Designing a minibinder against a Chloroflexota cupin domain

The target is a cupin domain-containing protein from Chloroflexota, and the sequence used may be just one domain of it.

Target sequence: MTLRIIRADEGETVRRTGQPIFEGEVHGHALTGNDSQHIGASLVHFSPGGRTRMHRHTSEQFLFVVSGIGQVGDHDGASTISTGDAVVLPPNTDHWHGAGDTHSPMTHLTVMRTDSETTVL

The binder is an 88-residue miniprotein.

Starting design: MKWLLVAMFAYEEFAEKLIEKLKERGVKFKSEKTEKSTLIFVPKEEMEEFDKAMEEFLEENKDKLPPDQFPNLYFKYALKYLEYLKSQ

Here is the predicted structure of the unmutated complex.
């Protein structure tokens, strides 16, 4: 196999608004595709007020804030995250993330195993 | 045609200023308003001119943008704006 460079302007942004896991306006941009065996990676763009609902994954989820101010939370509360911050979400841990009530849009990278299964609460 | 989301603004006045720059440079784009934001999309073919418009927009507005406005998809603009905020 030969390394592959995925250019920033490659692919397209797709509207994800209305999917069961999301509240508010959300768009996605896949970075990995069928050429990645184990790692799924994408950008997720949350408009202000946009967020995931409470959910869990069977794998770890890694988030890196590319731009903006958002939140990550669980049943106990929420924490503010912003450009340059990273979040590690353990497997099978209830959580949510997004722009939340920050009044800011927020874009993060998300990385998970390709075989991860998601449960939306 | 494939569209890239390149900016999201919570404040319409800054979205309008970026749109003005795009029009001045002849960049093909579209905008969509949501309940709480304005989204700006450009095609891949326009990205070089978009980058120039965005750099001009940031230079002209860096001292006026609220901290909660990060108008880009691309990490380089977020880092540039964050450096500006730290210098305040």
């Amino acid at each position: 196999m030969t390394l592959r460079i995925i250019r920033a302007d490659e692919g397209e942004t797709v509207r994800r608004t209305g999917q069961p896991i999301f509240e508010g306006e959300v768009h996605g941009h896949a970075l990995t595709g069928n050429d990645s065996q184990h790692i799924g990676a994408s950008l997720v763009h949350f408009s202000p007020g946009g967020r995931t609902r409470m959910h869990r994954h069977t794998s770890e989820q890694f988030l890196f804030v590319v731009s903006g101010i958002g939140q990550v939370g669980d049943h106990d509360g929420a924490s503010t995250i912003s450009t340059g911050d990273a979040v590690v979400l353990p497997p099978n841990t209830d959580h949510w993330h997004g722009a939340g009530d920050t009044h800011s849009p927020m874009t993060h990278l998300t990385v998970m195993r390709t075989d991860s299964e998601t449960t939306v609460l | 045609m494939k569209w890239l989301l390149v900016a999201m603004f919570a404040y319409e006045e800054f979205a309008e200023k970026l749109i003005e720059k795009l029009k001045e440079r002849g960049v093909k784009f579209k905008s969509e308003k949501t309940e709480k934001s304005t989204l700006i999309f450009v095609p891949k073919e326009e990205m070089e001119e978009f980058d120039k418009a965005m750099e001009e927009f940031l230079e002209e507005n860096k001292d006026k943008l609220p901290p909660d406005q990060f108008p880009n998809l691309y990490f380089k603009y977020a880092l540039k704006y964050l450096e500006y905020l730290k210098s305040q």

The site on the target combines strand residues, including His27, His45, Phe64, Val66, Ser67 and Ile69, with loops that carry Ala8 to Thr13, Ser47, Pro48, Thr83 and Thr102 to Pro105. All structures and binding effects described here come from computational prediction, not from experiments. Each step mutates the running best, initially the starting design, and is compared with it.

Q: Binder Ser37, in strand 3, hydrogen-bonds to target Ser47 and touches Pro48, while loop residue Leu73 rests on target His45. What do S37P and L73M do together?

A: The design comes out far behind in the prediction. Pro37 touches target Ser47 and Pro48 without the hydrogen bond, and Met73 leaves His45, making a backbone hydrogen bond to Ser67. Binder Thr34 and Lys36 also lose their contacts. Proline may distort the strand, though either mutation could be responsible.

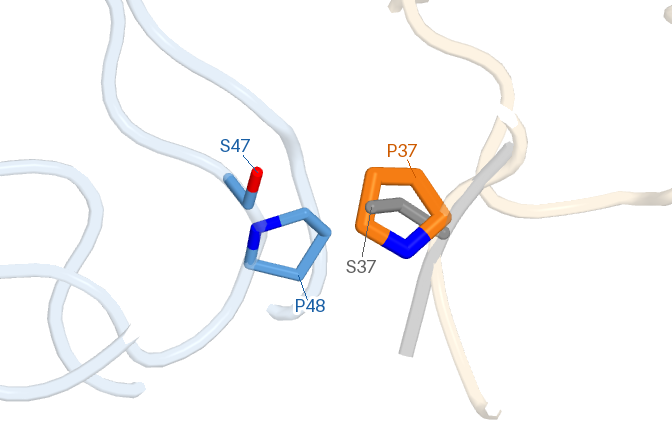
S37P beside target Ser47 and Pro48, with the old side chain gray, the new one orange and target residues blue. Throughout, dashed lines are the polar contacts of just the one model drawn; the text goes by what most predictions agree on, which may be fewer bonds.

Q: In the binder's first strand, Leu4 touches target Asp9, and Met8 lies against His45, Phe46 and Pro105. Binder Ala10, in the following loop, meets target His103. How do L4M, M8D and A10G fare?

A: They rank lower. Met4 adds contacts with target Glu12 and His29, and Asp8 hydrogen-bonds to His45 and Ser47, but Gly10 has no steady partner. The cost of partly burying a charge, or a looser loop, may outweigh the new bonds.

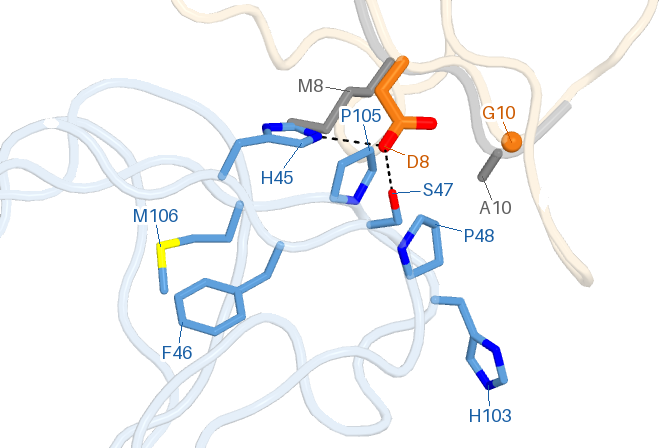
M8D and A10G near target His45, Ser47, His103 and Pro105.

Q: What about M8I and A10S at two of those same positions, along with E20K, where a helix 1 glutamate has no steady target contact?

A: This design is expected to be a stronger binder and becomes the running best. Ile8 sits against target Ser47 and Pro105, and Ser10 hydrogen-bonds to the backbone of His103. Lys20 stays off the interface. Isoleucine suits a strand, and serine may anchor the loop, but the credit cannot be divided.

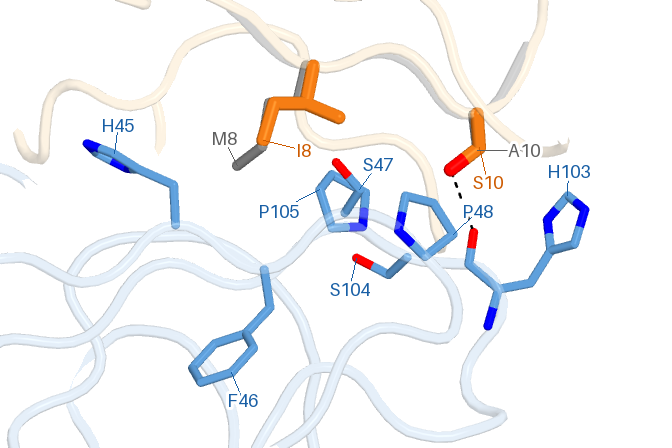
M8I and A10S near target Ser47, His103 and Pro105.

Q: Binder Ala78, in helix 3, sits against target Ser67. What happens with A78Y?

A: It ranks much worse. Tyr78 touches target Thr83 instead, while binder Phe75 loses target Val66 and binder Leu82 loses Thr83. The ring probably needs more room than is available and pushes the helix out of place.

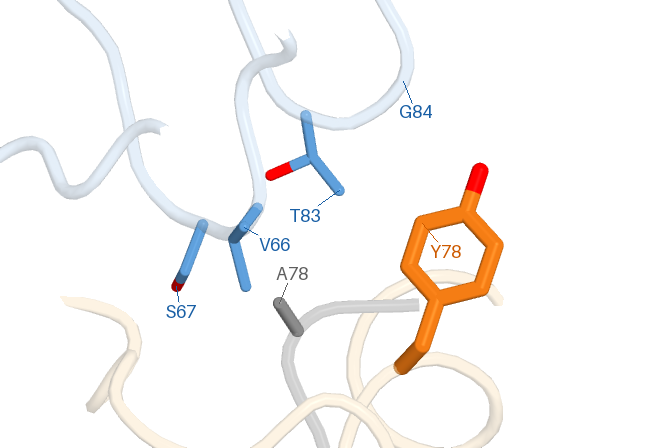
A78Y with target Val66, Ser67 and Thr83.

Q: Binder Tyr81, also in helix 3, makes no lasting contact with the target. What is the effect of Y81L?

A: It is predicted to be harmful. Leu81 has no steady target contact either, so the interface offers no explanation. The tyrosine may support the binder's own fold.

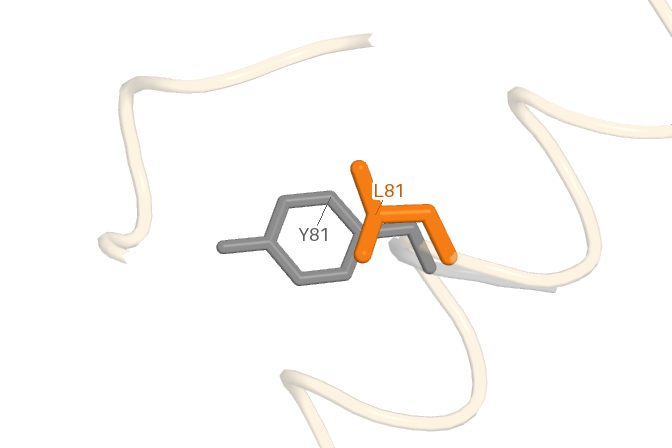
Y81L, with no target residue near enough to be drawn.

Q: Binder loop residue Asp68 hydrogen-bonds to target His103 and makes a backbone hydrogen bond with Ser104. How does D68E compare?

A: It comes out behind in the prediction. Glu68 keeps the Ser104 bond but only touches His103. Binder Asn72 trades its bond to target Ser67 for one to Thr107, and binder Phe75 loses target Thr83. With the charge unchanged, the extra length seems to shift the loop.

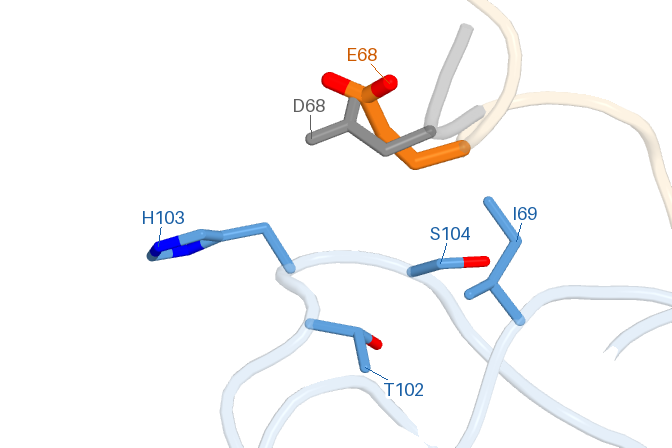
D68E beside target His103 and Ser104.

Q: Binder Thr34 in strand 2 touches target Glu25, loop residue Phe70 covers target Gly68 and Ile69, and Ala78 meets target Ser67. What follows from T34D, F70D and A78K?

A: The design ranks lower. Asp34 puts a negative charge near target Glu25, Asp70 only grazes the surface, and Lys78 touches Thr83 instead of Ser67. Charge repulsion, lost hydrophobic packing and crowding are all plausible causes.

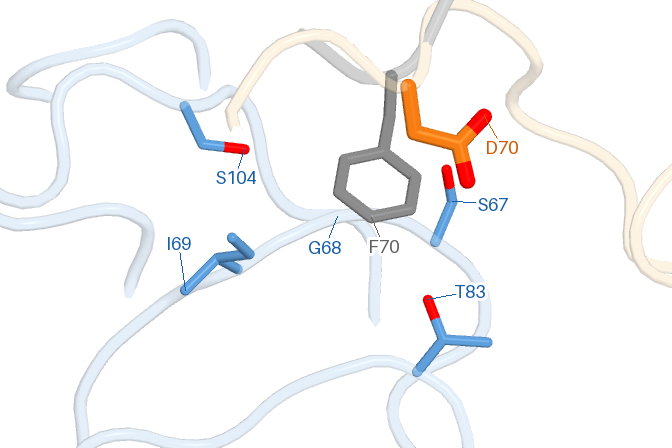
F70D near target Ser67, Gly68 and Ile69.

Q: In one binder loop, Asn72 makes a backbone hydrogen bond to target Ser67, and Leu73 rests on target His45. What do N72V and L73V bring?

A: The pair ranks higher and is carried forward. Both contacts persist, so no new interaction accounts for the gain. The compact, branched valines may help hold the loop in its bound shape.

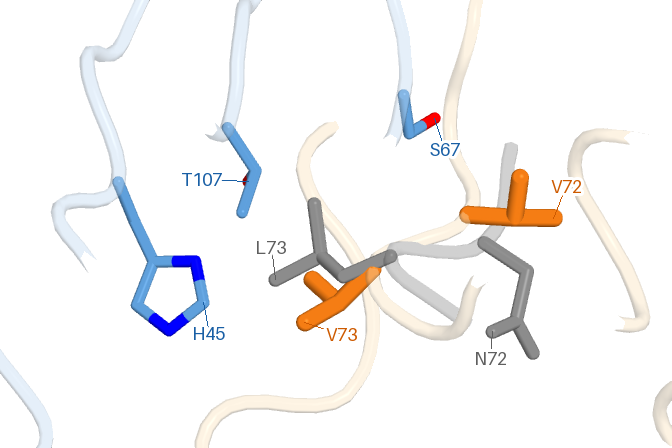
N72V and L73V with target His45, Ser67 and Thr107.

Q: Binder Leu5, in strand 1, makes a backbone hydrogen bond to target Thr13 and nestles against Thr13, His27 and His45. What does L5M do?

A: It is predicted to be helpful and joins the running best. Met5 keeps the same partners. Its flexible, unbranched side chain may fit the histidines more closely.

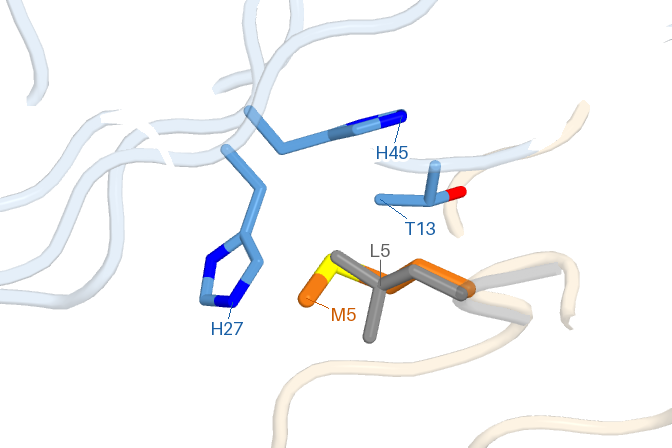
L5M among target Thr13, His27 and His45.

Q: Binder Val73 touches target His45, and Phe75 in helix 3 lies on target Phe64, Val66 and Thr83. How do V73N and F75Y turn out?

A: The result is expected to be a much weaker binder. Asn73 still meets target His45, but Tyr75 leaves its patch for Ala8, and binder Phe70 loses target Ile69 and its bond to Ser104. The mostly hydrophobic patch may not accommodate a hydroxyl, though the polar Asn73 could also contribute.

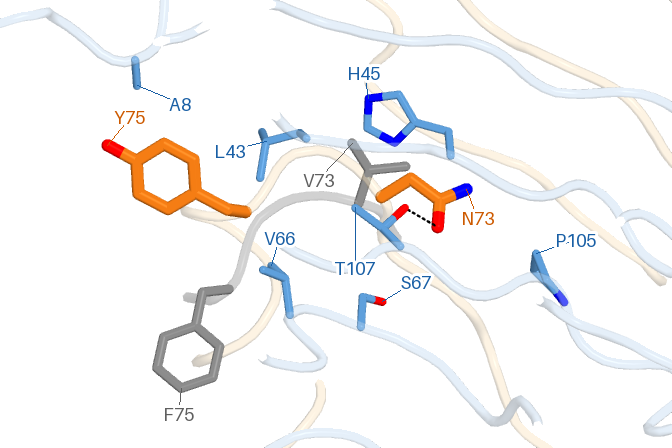
V73N and F75Y with target Ala8, His45 and Val66.

Q: Binder Lys44, in helix 2, touches target Asp9. What comes of K44R?

A: It ranks about level, and the running best is unchanged. Arg44 forms a salt bridge with target Asp9, hydrogen-bonds to its backbone and touches Glu10. Competition from water may leave these interactions worth little.

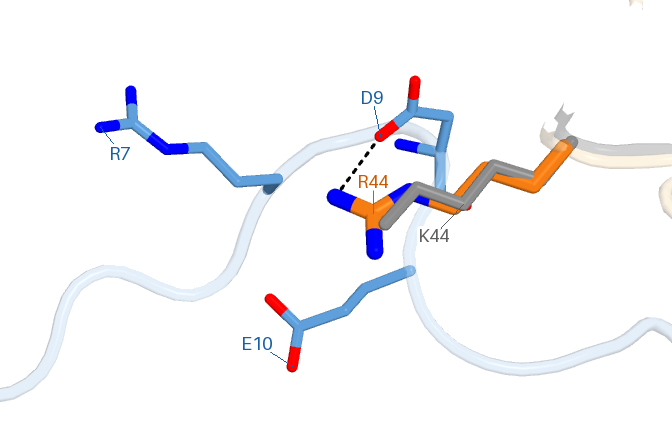
K44R beside target Asp9 and Glu10.

Q: Binder Lys2, in the N-terminal loop, touches target Glu12, while Lys44 meets target Asp9 and Ala78 meets target Ser67. What about K2N, K44Y and A78T?

A: They rank far lower. Asn2 hydrogen-bonds to the backbone of target Asp9, Tyr44 touches Ala8 and Asp9, and Thr78 moves to Val66. Binder Gln69 and Phe70 lose target Ser104. Crowding at position 78 would fit the earlier steps, but removing lysines near an acidic loop may matter too.

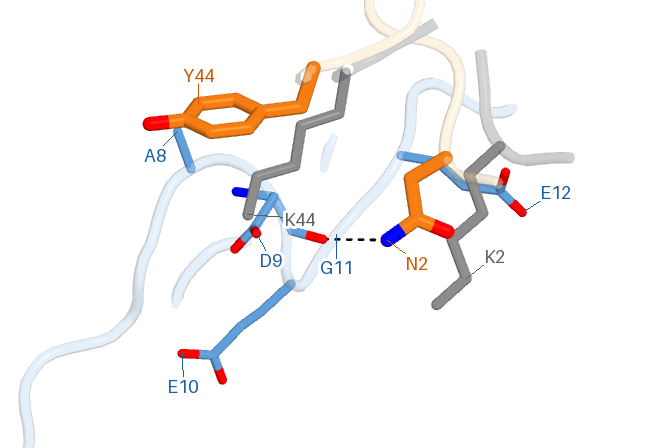
K2N and K44Y along the target loop from Ala8 to Glu12.

Q: Binder Phe75 lies on target Phe64, Val66 and Thr83, and Ala78 on target Ser67. How do F75L and A78R perform?

A: They come out far behind in the prediction. Leu75 retains only target Val66, Arg78 just brushes Thr83, and binder Gln69 and Phe70 again lose target Ser104. Leucine probably underfills the patch, while arginine may be too long for its space.

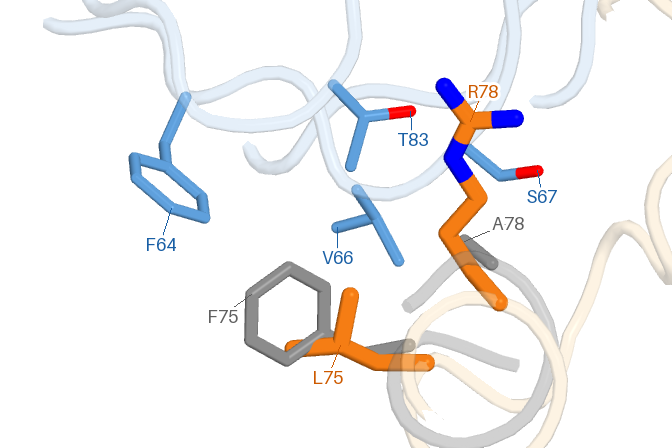
F75L and A78R facing target Phe64, Val66, Ser67 and Thr83.

Q: Binder Leu4 now touches target Asp9 and Glu12, while Leu39 in strand 3 only skims target His27 and Ser47. What do L4Y and L39I do?

A: The design ranks much worse. Tyr4 hydrogen-bonds to the backbone of target Asp9 and Gly11 and spreads across that loop and His29, while Ile39 remains marginal. Binder Tyr11 and Asp68 gain bonds to target His103, but Gln69 and Phe70 lose target Ser104, and Tyr74 loses target Ala8. The larger ring may tilt the binder, trading one set of contacts for another.

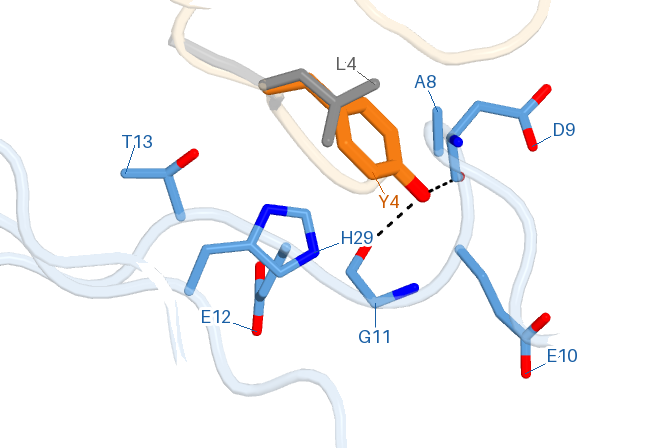
L4Y near target Asp9, Gly11, Glu12 and His29.

Q: Suppose L4Y comes with Q69K and Y74F, in a binder loop where Gln69 touches target Ser104 and Tyr74 touches target Ala8. What then?

A: This combination is predicted to be very harmful. Tyr4 makes the same contacts as before, Lys69 touches target His103 and Ser104, and Phe74 leaves Ala8 and barely reaches Val66. Binder Phe70 loses target Gly68, Ile69 and Ser104. Tyr4 is a suspect in both steps, although it is never tested alone.

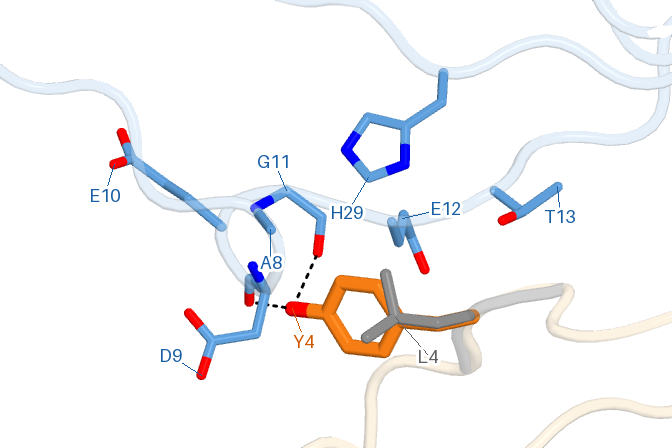
L4Y with the target's Ala8 to Thr13 loop and His29.

Q: Binder Lys44 touches target Asp9, and Phe70 covers target Gly68 and Ile69 while making a backbone hydrogen bond to Ser104. What is the effect of K44V and F70I?

A: The pair is predicted to be harmless but no improvement, so it is not kept. Val44 makes only glancing contact with target Asp9 and Gly11, while Ile70 preserves the phenylalanine's contacts. This suggests that position 70 needs no aromatic ring and position 44 no positive charge.

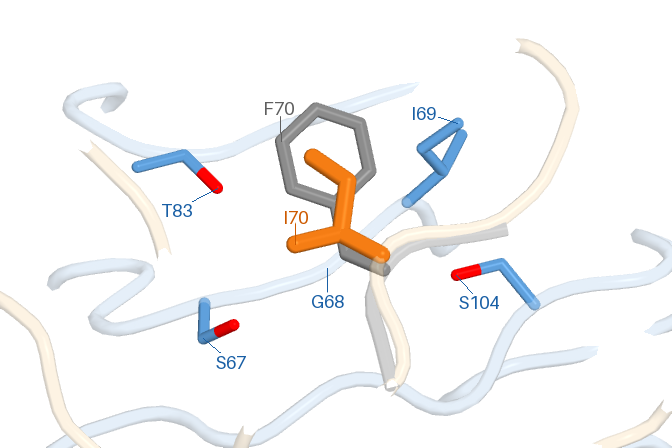
F70I with target Gly68, Ile69 and Ser104.

The best design overall carries L5M, M8I, A10S, E20K, N72V and L73V. It ranks far higher than the start, and its interface is predicted with confidence.

Final design: MKWLMVAIFSYEEFAEKLIKKLKERGVKFKSEKTEKSTLIFVPKEEMEEFDKAMEEFLEENKDKLPPDQFPVVYFKYALKYLEYLKSQ

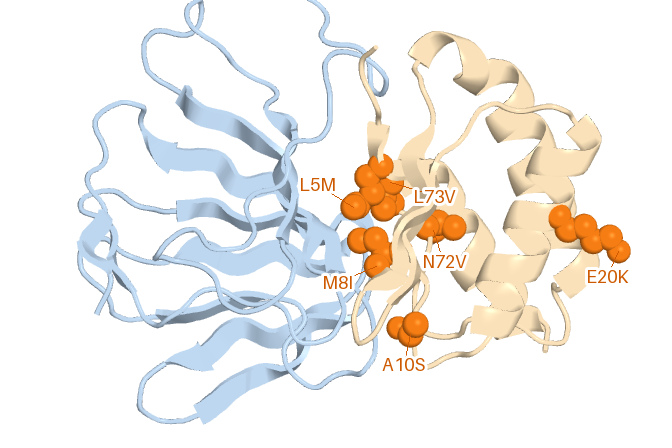
The final complex, with the target pale blue, the binder pale orange and side chains that differ from the start as orange spheres.

The predictions favor a binder that holds this target in two main regions. In the first, binder Trp3 and Met5 make backbone hydrogen bonds to target Thr13, and methionine is preferred to leucine against His27 and His45. A hydrophobic residue at binder position 8 beside target Pro105 and a small hydrogen-bond donor at 10 beside target His103 also appear suitable, though they improve the ranking only as part of a group.

In the second, the predictions favor the binder's short Asp68, a hydrophobic side chain at 70 over target Gly68 and Ile69, and valines at 72 and 73. They also favor keeping binder Phe75 on target Phe64, Val66 and Thr83, the small Ala78 against target Ser67, and Tyr81 despite its lack of steady target contact. Position 44 looks comparatively tolerant.

The main thing to avoid is bulk at binder position 78. On less direct evidence, the predictions also disfavor replacing Phe75, tyrosine at 4, proline at 37, and aspartate at 8, 34 or 70. Extra hydrogen bonds and salt bridges do not reliably raise the ranking, and the improvements here come from modest changes that largely preserve the existing fit.